Charged side chains of both signs lie among small nonpolar patches on this helical site, so a binder must cover the patches without stranding a charge away from water or a partner. The target is a Lachnospiraceae protein containing a transposase IS111A/IS1328/IS1533 N-terminal domain, and the binder is an antibody Fv. All structures and outcomes here are computed, with none confirmed by experiment.

Target sequence: MLMDNRSAYVNKLQGELHMAFPQYLGIFSKVTTNTSLTLLETYTSPDAFIEADKQEIVDVIKPTARFGLTYANNKYHAIIQAAHEAQAFGYIIDSNIRRIRLYISFIRKYDVKVQSKLTLLSHRK

Starting Fv: VH: EVQLVQSGAEVKKPGESLKISCKGSGYKFTDYWIGWVRQMPGKGLEWMGMISTYNSKTYYSEKFKVQVTISADKSISTAYLQWSSLKASDTAMYYCARILTFTSPIARYWGQGTLVTVSS VL: DIVMTQTPLSLSVTPGQPASISCRSSQSLLNIYGKNQLHWYLQKPGQSPQLLIYEASNRASGVPDRFSGSGSGTDFTLKISRVEAEDVGVYYCMQSLPMIATFGQGTKVEIK

Modelled complex:
Amino acid sequence: MLMDNRSAYVNKLQGELHMAFPQYLGIFSKVTTNTSLTLLETYTSPDAFIEADKQEIVDVIKPTARFGLTYANNKYHAIIQAAHEAQAFGYIIDSNIRRIRLYISFIRKYDVKVQSKLTLLSHRK
Amino acid sequence: EVQLVQSGAEVKKPGESLKISCKGSGYKFTDYWIGWVRQMPGKGLEWMGMISTYNSKTYYSEKFKVQVTISADKSISTAYLQWSSLKASDTAMYYCARILTFTSPIARYWGQGTLVTVSS
Amino acid sequence: DIVMTQTPLSLSVTPGQPASISCRSSQSLLNIYGKNQLHWYLQKPGQSPQLLIYEASNRASGVPDRFSGSGSGTDFTLKISRVEAEDVGVYYCMQSLPMIATFGQGTKVEIK
């Protein structure tokens, strides 16, 4: 078994997406942005994105400035377009969903560990 | 329409067990976490914990870790909060909430609350 | 164990006047993605809590623009530019760093 590390699971995630949901790749600057990971760990499959509450997705994408709403709507429509294309040319099965979510959970585990260290440093004099 | 409907009010005695429920409808239940929040009479909100409705992974706040069990049955779109032995100090309003992700547990949709009264 | 401290705990406001609520955390709420994991909820009398502001400054859907959030790190502020009768209730800040959330004590806002 390879050592658990963030880069190994990022590679596994990218590989799984290339096989199961390649249209998702390229929507965000990196698949590992917090926005992208949040959307993937929640919905994962093309069907789930299409059935999802639009406002929930828009709120995840929306930056803090009022001008970000146009950006968020454009990204939402890009995701839905990608999901429709994925439905047309193949489908994701339960084993793909499980692996994508598993790889994201390990990426999050490392990010939580880094967050804890940043919190400790903020308390230092 | 997204709804979280909780089970009805409960009046119990110390030492009794209790399981209260939160049923999600109007969305794909397994896409979201369910969190639980306590509000003691006249007091503020307290986060208890949350569960993934997809794989049953749970996170508890330390205060509640040994006091309650959080569970879910995805076949009926329902999450549960459970005590094996109630205490008078468990008298409170209990809310469930829909949570997008465990890495930032933001509660956008809330149940109506379940009042639990524990008295002799 | 992140402690969330709200001030004031109670606030009486004349209708149409501004209100400001402060929330301080014992730890920085800035995550590794540069987002402050601080949210504001309103619980109106007899109702369930409702989300107002997420990630320090984003208004939730349907929340009027008289509500605004600001701050970073450990110090955050919710402002209501013009308090209306429907704004009465208890306001809570909440931190949401991974896995465990923590609420502040609440600030009761009432109309004079």

Numbering is sequential along each chain. Binder residues are labelled heavy or light, and unlabelled residues belong to the target. Each mutant is made from, and compared with, the best design so far, called the reference.

## Light I32Y

Light I32, in CDR-L1, rests against D111, V114 and Q115 and makes a backbone hydrogen bond to Q115. The tyrosine mutant underperforms in silico and is set aside. It has no reliable pose, but a long aromatic side chain may fit poorly where a compact aliphatic one sits.

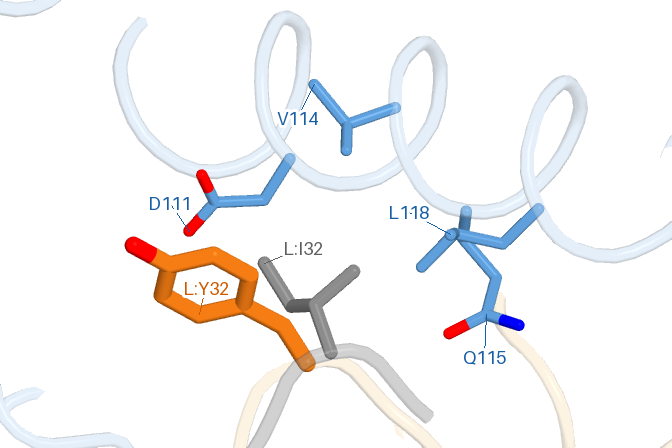
Light I32Y is overlaid on the reference pose, with the old side chain gray, the new one orange, and target D111, V114, Q115 and L118 blue. Each close-up shows one of several predicted models, with close polar atoms joined by dashes; the discussion ignores those that don't recur across predictions.

## Light A60L + light M99L

Light A60 has no stable target contact, and light M99 only grazes V112. The double mutant is far superior by the score and becomes the reference. Light L60 just reaches D59, and light L99 still grazes V112. Elsewhere, heavy Y32 gains packing against T42 and a hydrogen bond to E56, while light Y33 settles against D111. The benefit may come from better seating of the loops, and neither swap can be credited alone.

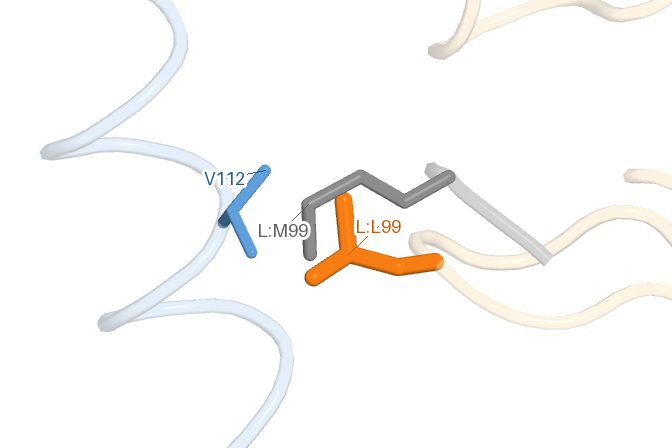
Light M99L is shown beside target V112.

## Light N31T

Light N31 makes only glancing contact with Q115. With threonine here, the Fv is far less likely to bind, by the model, and the reference stands. No dependable pose emerges, and so faint a contact cannot explain the loss. Asparagine may help shape CDR-L1.

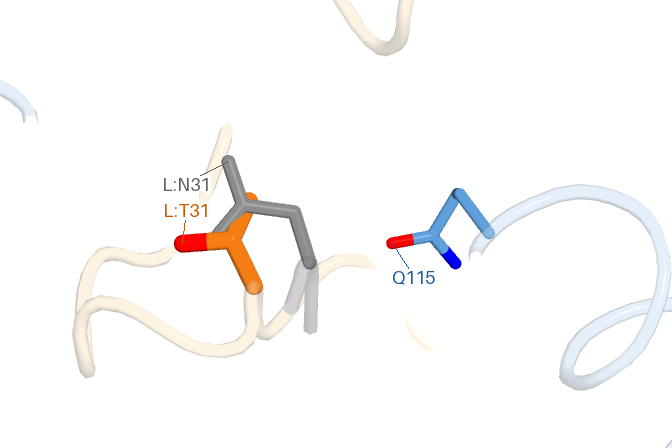
Light N31T is overlaid on the reference pose near target Q115.

## Heavy Y32F + heavy Y109D

Heavy Y32 lies against T42, Y43 and E56 and hydrogen-bonds to the last two, while heavy Y109 brushes D53 and E56. The pair underperforms badly in silico and is dropped. Its placement is uncertain. Removing a bonding hydroxyl could be responsible, as could bringing a carboxylate near two target acids.

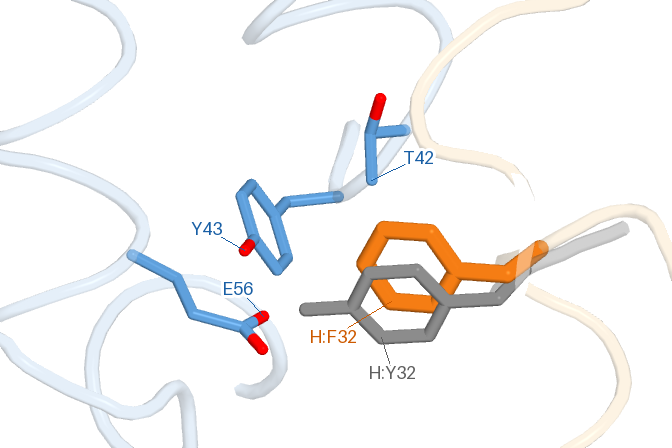
Heavy Y32F is overlaid on the reference pose beside target T42, Y43 and E56.

## Heavy F102I + heavy Y109F

Heavy F102 leans on target R108, and heavy Y109 skims D53 and E56. This mutant is far inferior by the score, so neither swap is kept. It yields no trustworthy pose. Isoleucine lacks the aromatic face that suits an arginine, but heavy Y109 changes both here and in the previous mutant, so it may matter too.

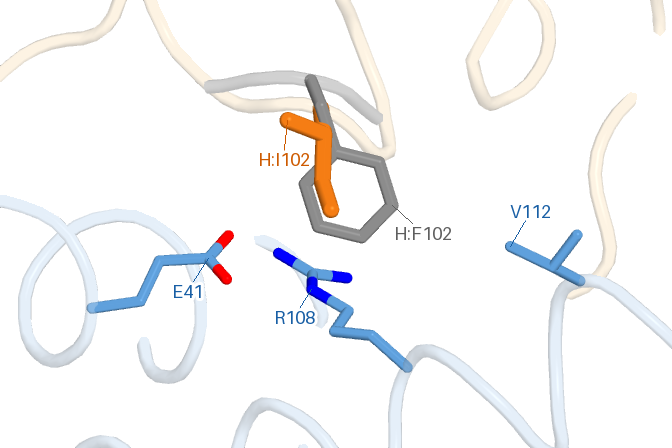
Heavy F102I is overlaid on the reference pose among target E41, R108 and V112.

## Heavy D31H

Heavy D31 forms a salt bridge with R101. Histidine scores about the same, and the reference keeps aspartate. The new ring packs against T42 and A48, heavy K28 pairs with E51, and light P98 meets Q115, while light R59 loses a backbone hydrogen bond to K62. The gains plausibly offset the losses.

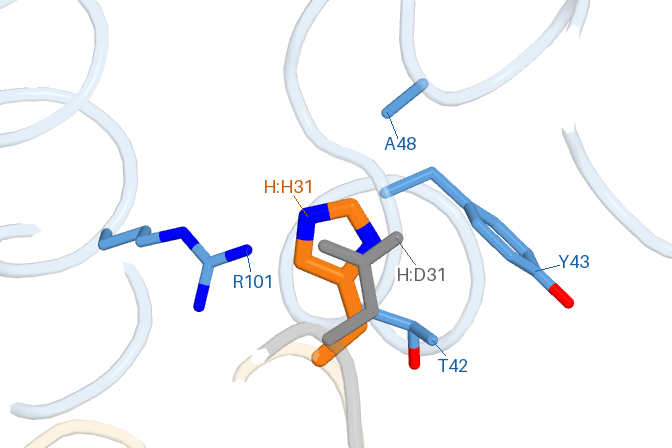
Heavy D31H is shown with target T42, Y43, A48 and R101.

## Heavy T101W

In CDR-H3, heavy T101 sits against T38 and E41. The model rates the tryptophan mutant less likely to bind, and threonine stays. The indole finds no lasting contact, and neighboring heavy L100 loses its hold on T38, which suggests that the bulk displaces the loop.

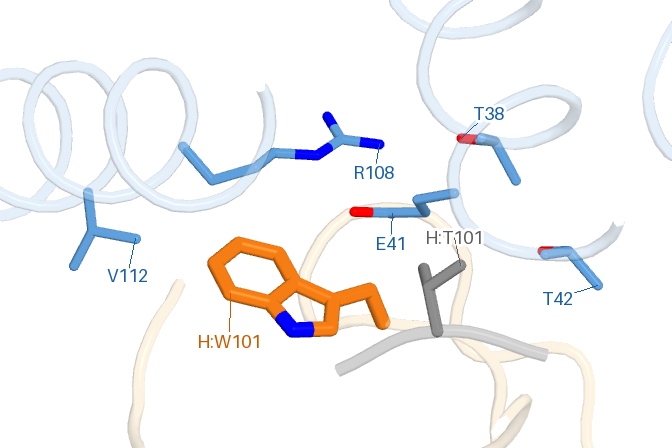
Heavy T101W is shown with target T38, E41, T42, R108 and V112.

## Light Y33R

Light Y33 packs against N34 and D111 and hydrogen-bonds to target R108 and D111. Arginine underperforms by a wide margin in silico and is discarded. The complex cannot be placed with confidence. Although arginine could pair with D111, it removes the ring and may be repelled by target R108.

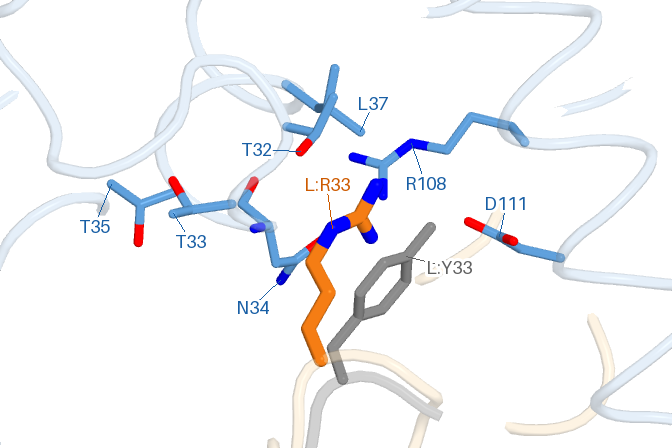
Light Y33R is overlaid on the reference pose near target residues including N34, R108 and D111.

## Heavy I99Q

Heavy I99 makes no consistent contact with the target. By the score, glutamine is greatly inferior, and the reference is unchanged. There is no reliable pose, and contacts do not explain the result. Isoleucine may support CDR-H3 through nonpolar packing within the antibody.

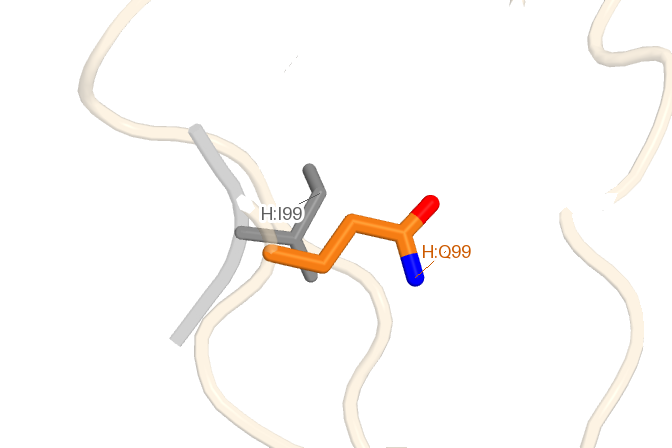
Heavy I99Q is shown with no target residue close enough to draw.

## Light N58F

Light N58, in CDR-L2, scarcely reaches K62 and P63. The phenylalanine mutant outperforms the reference in silico and replaces it. The ring packs against both residues, and heavy T30 gains a backbone hydrogen bond to R101. Proline and the hydrocarbon stem of lysine probably offer a good surface for an aromatic side chain.

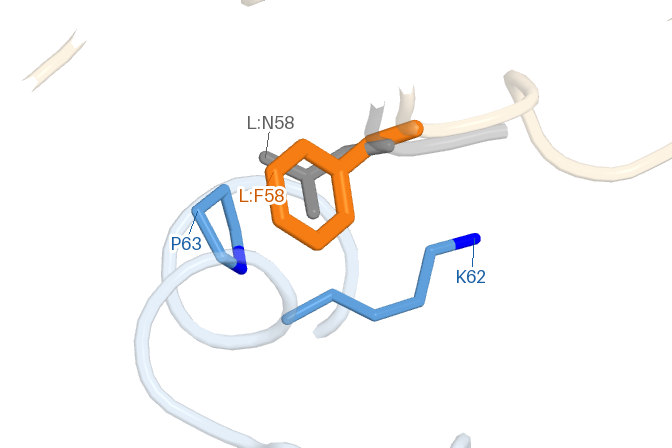
Light N58F is shown beside target K62 and P63.

## Heavy L100F

Heavy L100 nestles against T38 and V60. Phenylalanine is inferior by the score, so leucine remains. The ring keeps both contacts and adds T42, leaving the loss unexplained by contacts alone. Its flat, rigid shape may suit the patch less well.

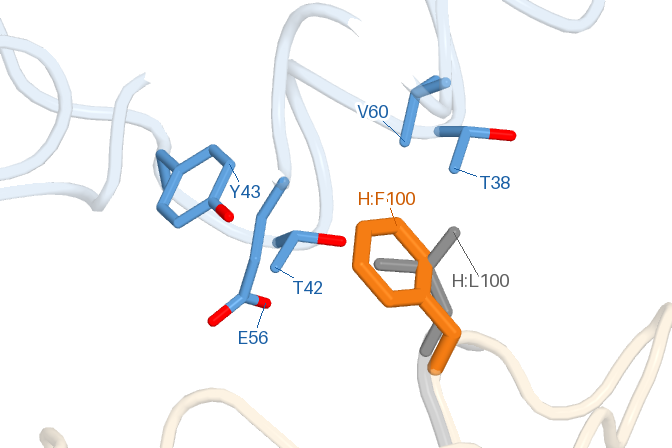
Heavy L100F is shown among target T38, T42, Y43, E56 and V60.

## Light S61L

Light S61 hydrogen-bonds to Q55 and D59 and also packs against Q55. Leucine makes no clear difference in silico and is not adopted. It keeps the packing without the hydrogen bonds, and light Y33 loses its packing on D111. The serine's bonds may be worth little more than bonds to water.

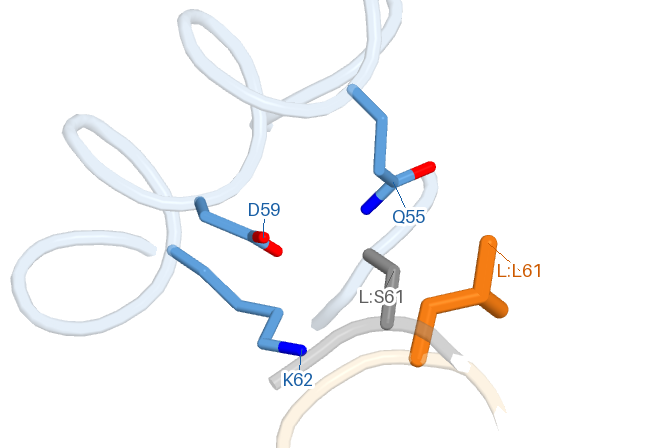
Light S61L is shown with target Q55, D59 and K62.

## Heavy K57E

Heavy K57, in CDR-H2, has no regular partner on the target. Reversing its charge makes the Fv far more likely to bind, by the model, and this mutant becomes the reference. The glutamate forms a salt bridge with K109, probably turning repulsion between two lysines into attraction.

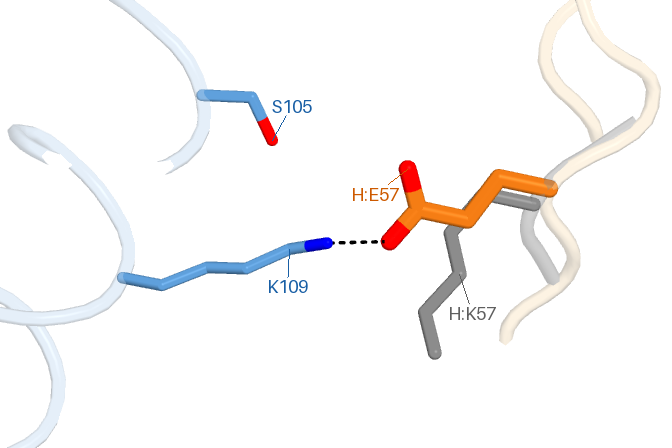
Heavy K57E is shown near target S105 and K109.

## Heavy T103S

Heavy T103 rests on target R108. The serine mutant is level with the reference by the score, and threonine is retained. Serine preserves the packing and adds hydrogen bonds to target E41 and R108. Their benefit may be cancelled by the cost of stripping water from these groups.

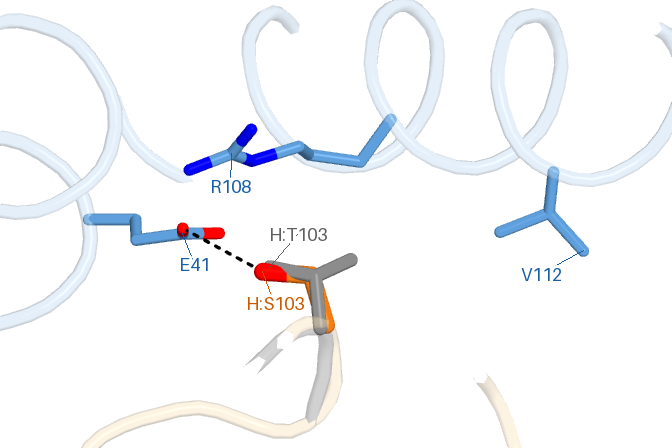
Heavy T103S is shown with target E41, R108 and V112.

## Light S61Y

Light S61 still touches Q55 and hydrogen-bonds to it and to D59. With tyrosine, the Fv is about as likely to bind, by the model, and the reference holds. Like leucine, tyrosine keeps only the packing on Q55, which suggests a tolerant position with room to spare.

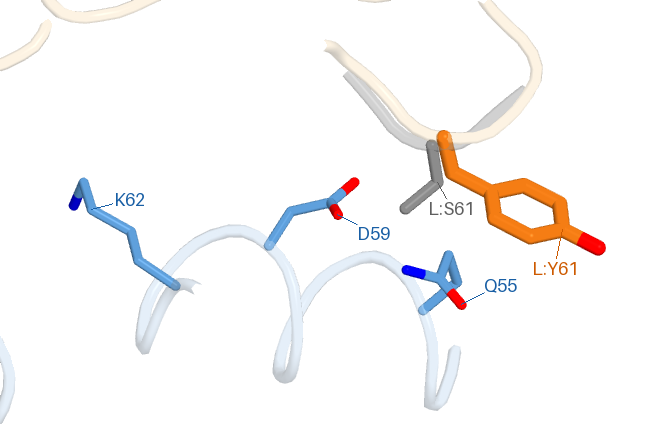
Light S61Y is shown with target Q55, D59 and K62.

## Light K35N + light F58N

Light K35 hydrogen-bonds to the backbone of P63, and light F58 lies against the same proline. Together the swaps leave the score about where it was, and neither is carried forward. Light N35 hydrogen-bonds to N34, while light N58 only brushes K62. Light Y54 shifts from P63 to K62, light E55 forms a salt bridge with K62, and light R59 loses its backbone bond there. The new contacts may compensate for giving up the ring.

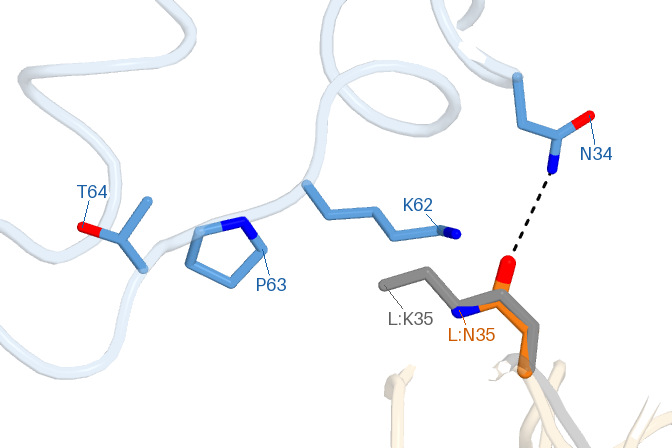
Light K35N is shown with target N34, K62, P63 and T64.

## What the site favors

The best design overall carries light A60L + light M99L + light N58F + heavy K57E. It far outperforms the starting Fv in silico, and its interface is predicted with confidence.

Final Fv: VH: EVQLVQSGAEVKKPGESLKISCKGSGYKFTDYWIGWVRQMPGKGLEWMGMISTYNSETYYSEKFKVQVTISADKSISTAYLQWSSLKASDTAMYYCARILTFTSPIARYWGQGTLVTVSS VL: DIVMTQTPLSLSVTPGQPASISCRSSQSLLNIYGKNQLHWYLQKPGQSPQLLIYEASFRLSGVPDRFSGSGSGTDFTLKISRVEAEDVGVYYCMQSLPLIATFGQGTKVEIK

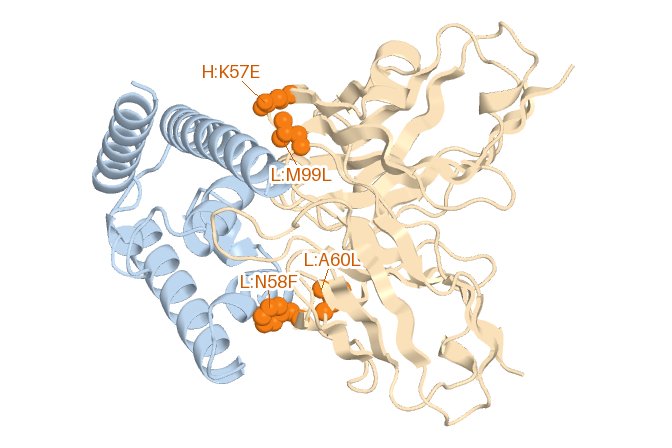
The whole final complex shows the target in pale blue and the binder in pale orange, with side chains that differ from the start as orange spheres.

The predictions favor charges matched to each part of the site. Acidic heavy E57 and heavy D31 face K109 and R101, although histidine can replace the aspartate. Heavy R98 and heavy R108, neither varied here, face E56 and D59.

They also favor compact side chains at light I32, heavy L100 and heavy T101, and a tyrosine at light 33 that both packs and hydrogen-bonds. Phenylalanine at light 58 suits P63, though another polar arrangement does about as well. Heavy Y32, heavy F102, heavy Y109 and the leucines at light 60 and 99 appear worth keeping, on the evidence of paired swaps only. Light 61 tolerates larger side chains, and heavy 103 accepts serine.

The changes to avoid, by the model, are aromatic bulk at the compact positions, arginine at light 33, and swaps like those at light N31 and heavy I99, residues that make little or no target contact but may hold the loops in shape.